# Fitting a minibinder to a pyrophosphokinase

A lone histidine stands among many alanines on a largely helical patch of our target, the 2-amino-4-hydroxy-6-hydroxymethyldihydropteridine pyrophosphokinase of Xanthomonadales. What does such a surface ask of a 76-residue helical binder?

The target: MELAETPVIAHIGLGGNVGDVAATLDAALAGIDALPGSRVIATSRFYRTAPVGGIAQDDFINAVARIETRLPAPALLDGLFAIERAHGRDRHREQRWGPRTLDLDLLLYGDERIEADGLTVPHPRIAERAFVLVPLLEVSPEVVISDIGPARDALAMIGTCGCEALG

The starting binder: NKKEKEEEKEYYKELIEIMEEAVKWAFDGNKEAIEEFKKLRDDFYEKMEKSGDYAKLFKEFKKEFKKIKDKYEKQN

This is the structural model for those sequences.
């Protein structure tokens, strides 16, 4: 197997609102760090946001990891699905109307723009979500989102209301 | 060539499947197991950079992973 010669900087969004979410996200970060040809180089704090109009009683917890990876973007996405599956044995009683146990999103893959079946990079809602932009800017303050511009400008447009750092 | 690229794609798939097994240990709270796996992975990539003999090194990697799996599945 031949990995990319030069690692790419990618950003992974993490989220959940069921069970011990902090422990779940910590375990997911360990999984991301264990991906082939990959390592986590920075993680944001965990951020809490209140659920909007949902049945779930727990707040959403979100974070972003900045990683270095030699995996091509489709293989990286497959790895994120594998981590979700490793957690998914706890999902057999999952409710469709609200709670989510673990969501992993590929937000950015270098400065590339990718549009393929099941893979859209930059993530299509990245500029609309403070719970993504706040932790993203924590790990990568100068990051530029292809076709949008600096992430700091996107955050300034939408504000940070409802997004609270934990501990 | 096409043969080498097809083998590389198969190794990606197998590496991710092995990682999936290992990550279950992290979700079960067995941080020692996942850290031991990461050391094995790092050793594999270090050897790959020096040698490039993917088939031999991946066979050894799978053998060492089985030892880790046997070790931590007996702790239940």
């Amino acid at each position: 197997m031949e990995l990319a010669e030069t690692p790419v900087i990618a950003h992974i969004g993490l989220g959940g609102n069921v069970g011990d979410v902090a422990a779940t996200l910590d375990a997911a970060l360990a999984g991301i760090d264990a991906l082939p040809g990959s390592r986590v180089i920075a993680t944001s704090r965990f951020y809490r946001t209140a659920p909007v109009g949902g049945i779930a009683q727990d707040d959403f917890i979100n974070a972003v990891a900045r990683i270095e990876t030699r995996l091509p973007a489709p293989a990286l996405l497959d790895g994120l699905f594998a981590i979700e599956r490793a957690h998914g044995r706890d999902r057999h009683r999952e409710q469709r109307w609200g709670p989510r146990t673990l969501d992993l999103d590929l937000l950015l893959y270098g400065d590339e723009r990718i549009e393929a079946d099941g893979l859209t990079v930059p993530h299509p809602r990245i500029a609309e979500r403070a719970f993504v932009l706040v932790p993203l800017l924590e790990v990568s303050p100068e990051v530029v989102i292809s076709d949008i511009g600096p992430a700091r400008d996107a955050l300034a447009m939408i504000g940070t209301c409802g997004c609270e750092a934990l501990g | 060539n096409k043969k080498e690229k097809e083998e590389e794609k198969e190794y990606y798939k197998e590496l991710i499947e092995i990682m999936e097994e290992a990550v279950k240990w992290a979700f079960d709270g067995n941080k020692e197991a996942i850290e031991e796996f990461k050391k094995l992975r790092d050793d594999f990539y270090e050897k790959m950079e020096k040698s490039g003999d993917y088939a031999k090194l991946f066979k050894e990697f799978k053998k060492e992973f089985k030892k880790i799996k046997d070790k931590y599945e007996k702790q239940n």

All structures and outcomes here are computational predictions, not experimental measurements. Each round mutates the reference, the best binder so far, which stays in place unless a variant improves on it.

## The central helices

What happens with Y12F and R41Y? The modelled interaction gets much weaker. In the binder's second helix, Arg41 hydrogen-bonds to the backbone of target Asp33, Ala34, Leu35 and Ser38; tyrosine bonds only to Gly37, probably a poor substitute for arginine's several donors. Binder Phe12, lacking a hydroxyl, also leaves target Leu3 and Pro72 for Met1 and Ala75.

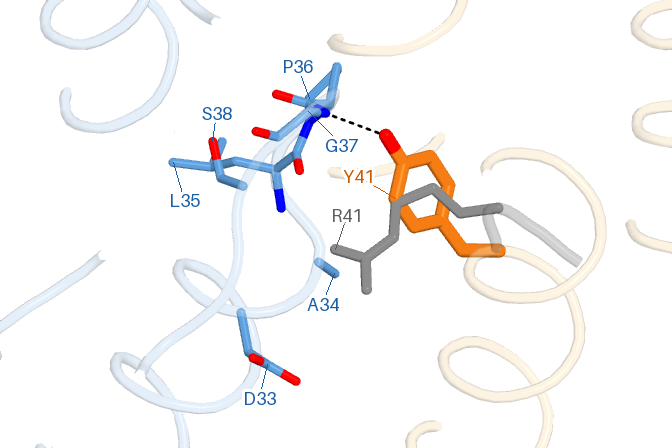
R41Y beside target Asp33 through Ser38, with the old side chain gray, the new one orange and target residues blue. Each close-up shows one of several predicted models, with close polar atoms joined by dashes; some don't hold up in repeat predictions, and the text doesn't count them.

How about K24I and F27R, in the first helix? They are predicted to destabilize the complex severely, leaving no reliable placement. Binder Lys24 rests on target Ala86, while binder Phe27 nestles among target Ala27, Ala28, Ile83, Ala86, His87 and Leu102. That mostly nonpolar hollow seems ill suited to arginine's charge.

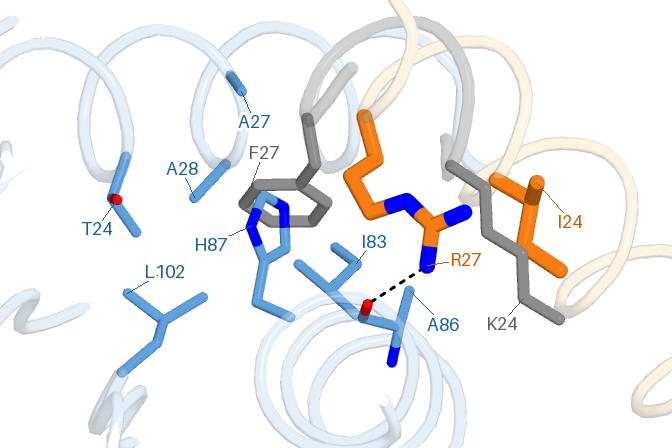
F27R and K24I near target Ala27, Ile83, Ala86, His87 and Leu102.

## The second and third helices

Where do I34L and Y54H take us? Computed binding goes down. Binder Ile34 grazes target Ala30 and Ala34, and leucine settles against Ala30. In the third helix, histidine gives up Tyr54's faint touch on target Met1. These small differences hardly explain the decline.

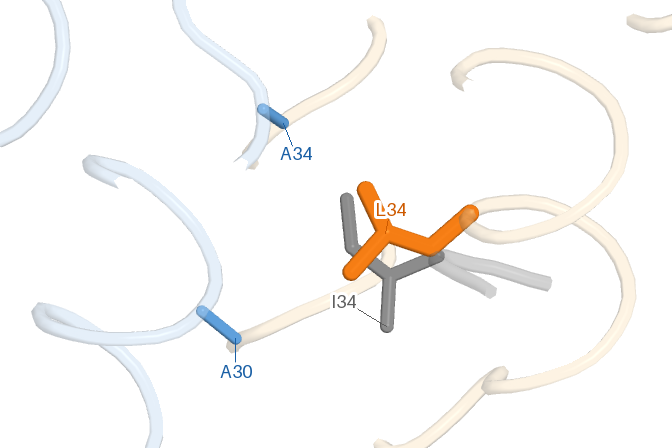
I34L beside target Ala30 and Ala34.

What do E8I and K38Q bring? The pair is predicted to diminish binding. Binder Ile8 gains contact with target Met1 and Glu2, but neutral Gln38 cannot keep Lys38's salt bridge to target Asp33. Binder Arg41 takes up that bridge and drops its bond to target Leu35, perhaps a costly trade.

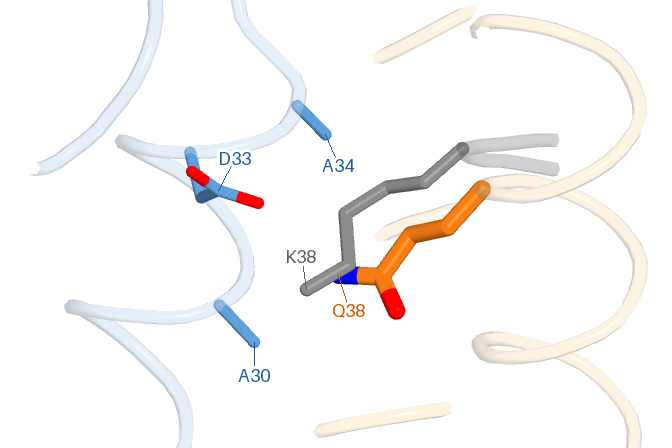
K38Q near target Ala30, Asp33 and Ala34.

And F37S with Y54F? These are predicted to be very harmful, and the binder finds no convincing position. Serine removes the ring that binder Phe37 lays on target Ala34, and which may also brace the binder's own helices. Position 54 loses its hydroxyl near target Met1. Either loss could matter.

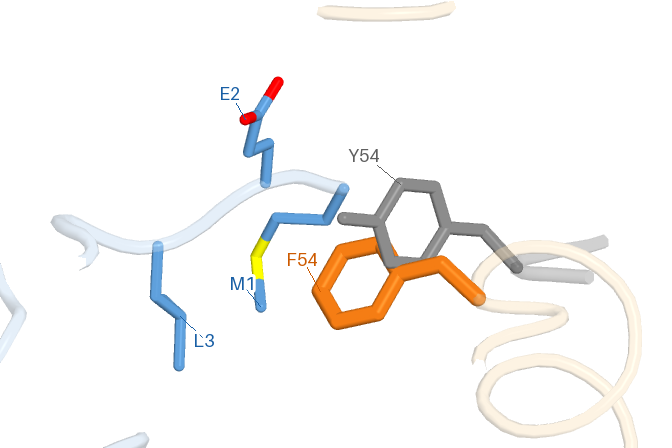
Y54F near target Met1, Glu2 and Leu3, with the variant laid onto the earlier pose.

## Along the first helix

What follows from Y11W and E46K? They are predicted to stabilize the complex, and both enter the reference. Binder Tyr11 leans on target Met1, whereas the larger tryptophan reaches Leu3; binder Phe27 also picks up target Thr24. Position 46 holds no lasting contact before or after, so improved packing is a plausible explanation, though neither mutation is tested alone.

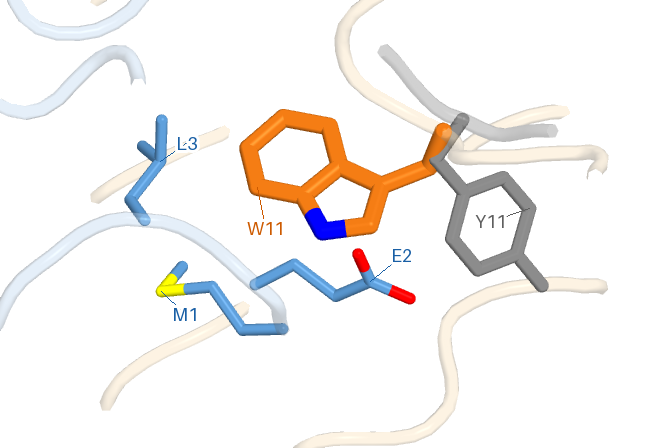
Y11W beside target Met1, Glu2 and Leu3.

Now what of W11D and I16M? The modelled interaction gets weaker. Binder Asp11 lets go of target Leu3, and Met16 lies against target Asp78 where isoleucine touches Pro36 and Gly79. The binder shifts, its Tyr12 leaving target Glu2, Leu3 and Leu71 to hydrogen-bond with Asp78. The lost packing may outweigh the gains here.

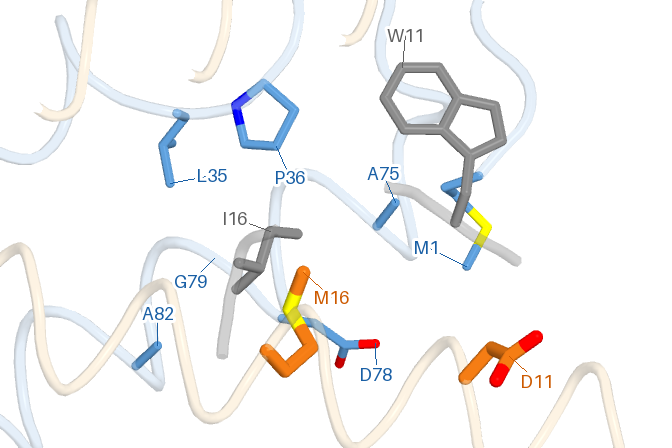
I16M and W11D with target Met1, Pro36, Asp78 and Gly79.

How do Y12R and A26S fare? Computed binding falls steeply. Binder Arg12 forms a salt bridge with target Glu2 but abandons tyrosine's packing on Leu3, Pro36, Leu71 and Ala75. Binder Ser26 bonds to the backbone of target Ala27, which alanine only brushes. As the binder moves, its Leu15 and Ile16 leave target Pro36. The polar gains apparently cannot repay the nonpolar losses.

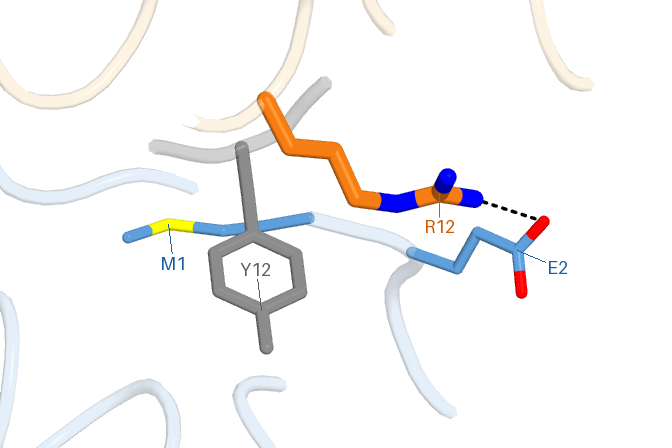
Y12R near target Met1 and Glu2, with the old binder laid onto the new pose.

Suppose W11D comes with V23A? This pairing is predicted to boost binding and becomes the reference. Binder Asp11 again releases target Leu3, and the shifted binder again bonds Tyr12 to target Asp78. Now, however, binder Ala23 sits on target Ile83, where valine touches Ala86. Since W11D appears in both a loss and a gain, its partner seems to matter: a smaller side chain may let the helix seat better.

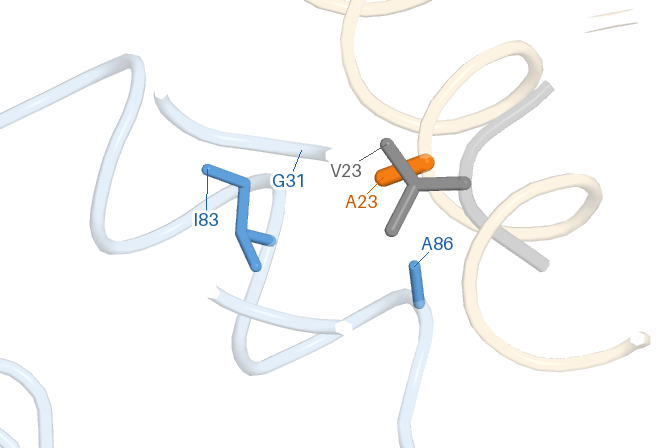
V23A among target Gly31, Ile83 and Ala86.

## The margins and the charged edge

Do K13I and S51D make a difference? They are predicted to be harmless but no help, so the reference stands. Neither binder position keeps a contact with the target, before or after, which probably explains the tolerance.

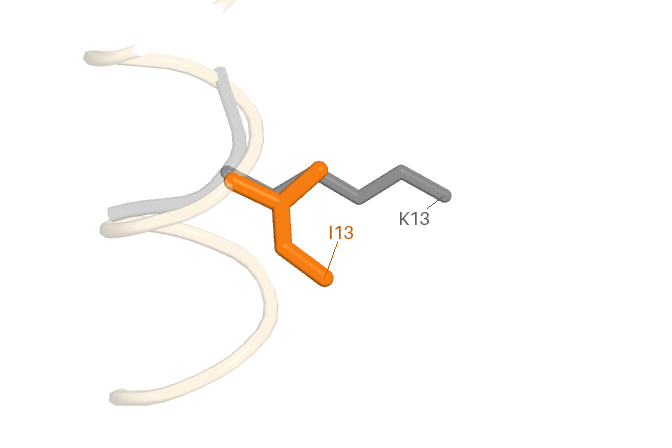
K13I, with no target residue near enough to draw.

What about E20Q and A26Y? The complex is predicted to be greatly destabilized, with no dependable arrangement. Binder Glu20 lies against target Ala82 and Ala86 and pairs with Arg85, a salt bridge glutamine cannot make. Tyrosine may also be too bulky where binder Ala26 skims target Ala27, Ala30 and Gly31.

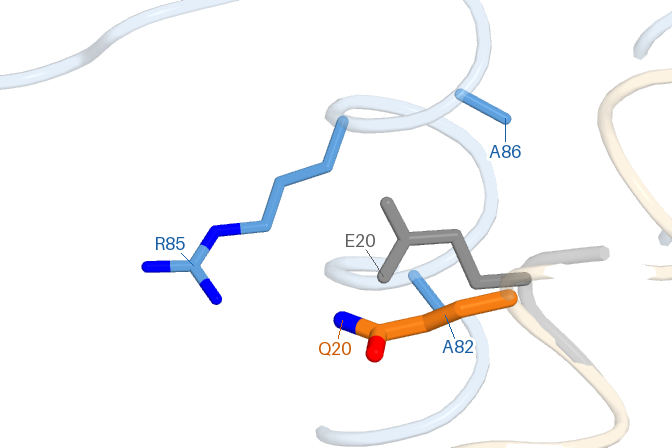
E20Q beside target Ala82, Arg85 and Ala86.

What does I16M do alongside E32K? Computed binding scarcely moves, and neither is kept. In this reference binder Ile16 already rests on target Asp78, and methionine does the same, while binder position 32 stays out of contact. Methionine's effect may depend on its setting.

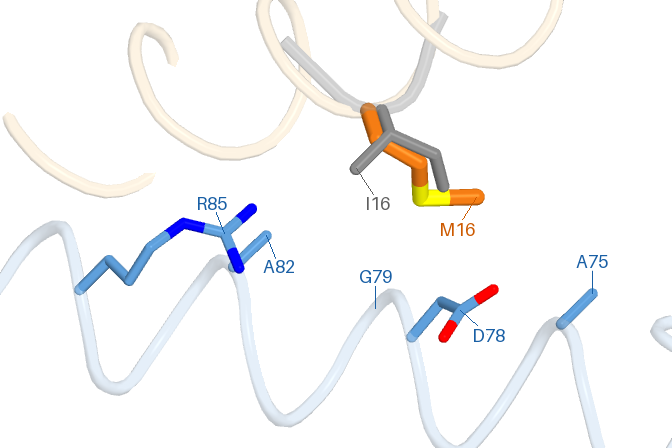
I16M near target Ala75, Asp78 and Gly79.

And if Y12R accompanies F27H? The modelled interaction weakens sharply. Binder Arg12 turns tyrosine's hydrogen bond with target Asp78 into a salt bridge, but loses Ala75. Binder His27 retains target Ala86 and His87 while releasing Ala27, Ala28, Ile83 and Leu102, suggesting that a smaller, polar ring underfills the hollow.

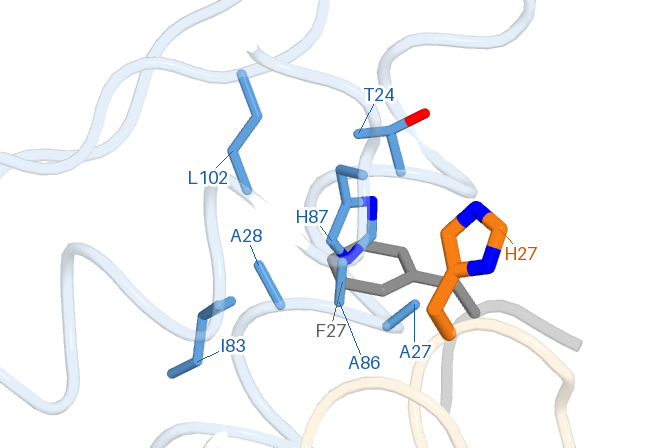
F27H among target Ala27, Ala28, Ile83, Ala86, His87 and Leu102.

How does E20Q behave with S51N? Together they are predicted to be highly harmful, and no trustworthy pose emerges. Binder Ser51 has no stable target contact and has already tolerated aspartate, so suspicion falls on the lost charge opposite target Arg85.

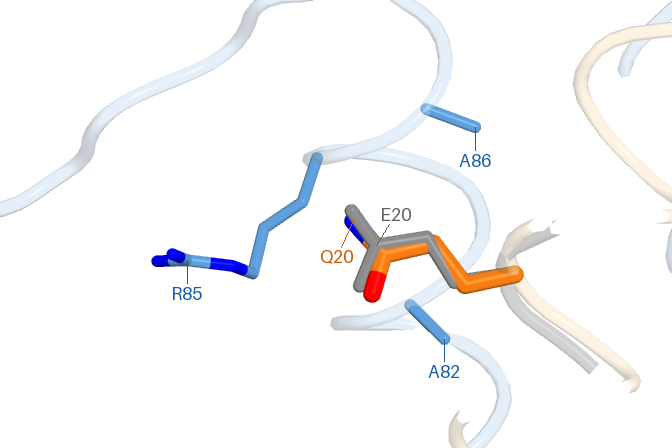
E20Q facing target Ala82, Arg85 and Ala86.

What comes of A26K and Y54L? Computed binding drops a long way, and the binder's placement becomes uncertain. Lysine puts a long, charged side chain where binder Ala26 has seemingly little room beside target Ala27, Ala30 and Gly31. Leucine cannot supply the side-chain hydrogen bond that binder Tyr54 now makes to the backbone of target Met1.

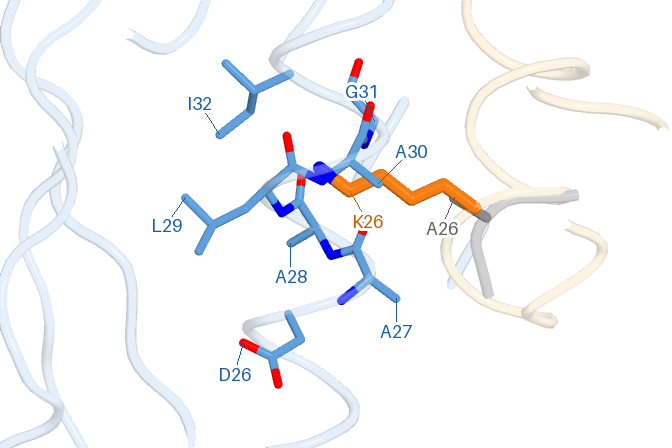
A26K near target Ala27, Ala30 and Gly31, with the variant laid onto the earlier pose.

What would E20L and Y54F do? They are predicted to diminish binding drastically, again without a credible pose. Both remove polar groups from the binder: the carboxylate paired with target Arg85 and the hydroxyl bonded to target Met1. Nonpolar bulk appears to be no replacement.

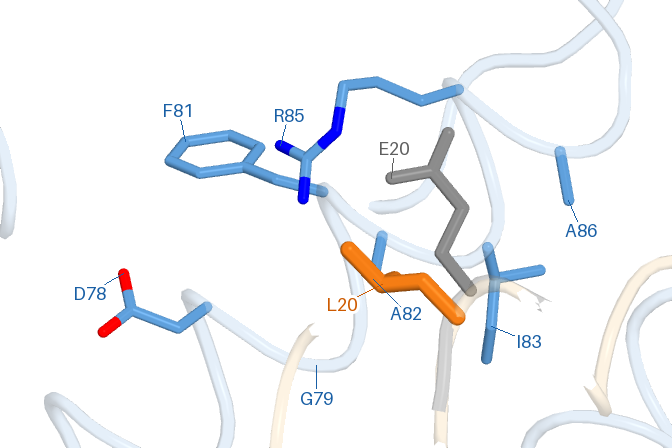
E20L near target Ala82, Arg85 and Ala86, with the variant laid onto the earlier pose.

## The whole interface

The best binder carries Y11D, V23A and E46K relative to the start. It is predicted to bind far more strongly, through a confidently modelled interface.

Its sequence: NKKEKEEEKEDYKELIEIMEEAAKWAFDGNKEAIEEFKKLRDDFYKKMEKSGDYAKLFKEFKKEFKKIKDKYEKQN

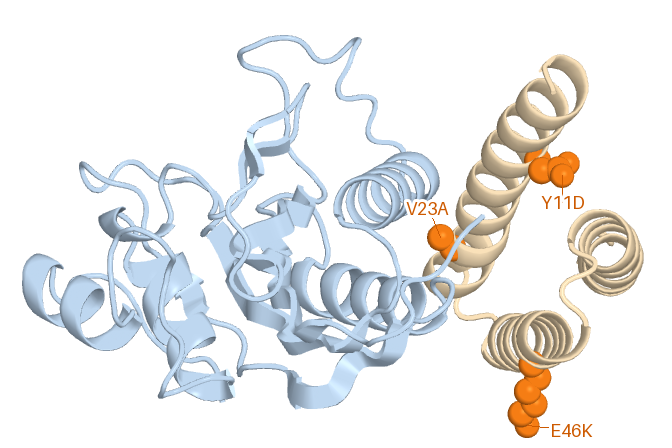
The final complex, with the target pale blue, the binder pale orange and side chains that differ from the start as orange spheres.

So what does this target want? Because mutations come in pairs, each preference is an inference. The predictions favor a nonpolar ring, binder Phe27, in the hollow by target Ile83, His87 and Leu102, with small residues at binder positions 23 and 26. Binder Met19 and Tyr45 cover target Pro36, and binder Phe37 covers target Ala34.

Around this packing, they favor matched polar groups: binder Glu20 opposite target Arg85, binder Lys38 opposite target Asp33, and binder Arg41 along the target backbone from Asp33 to Leu35. Binder Tyr12 and Tyr54 offer hydroxyls to target Asp78 and Met1, respectively. The models argue against neutralizing those charges, replacing those tyrosines, enlarging position 26, or putting a polar side chain at position 27.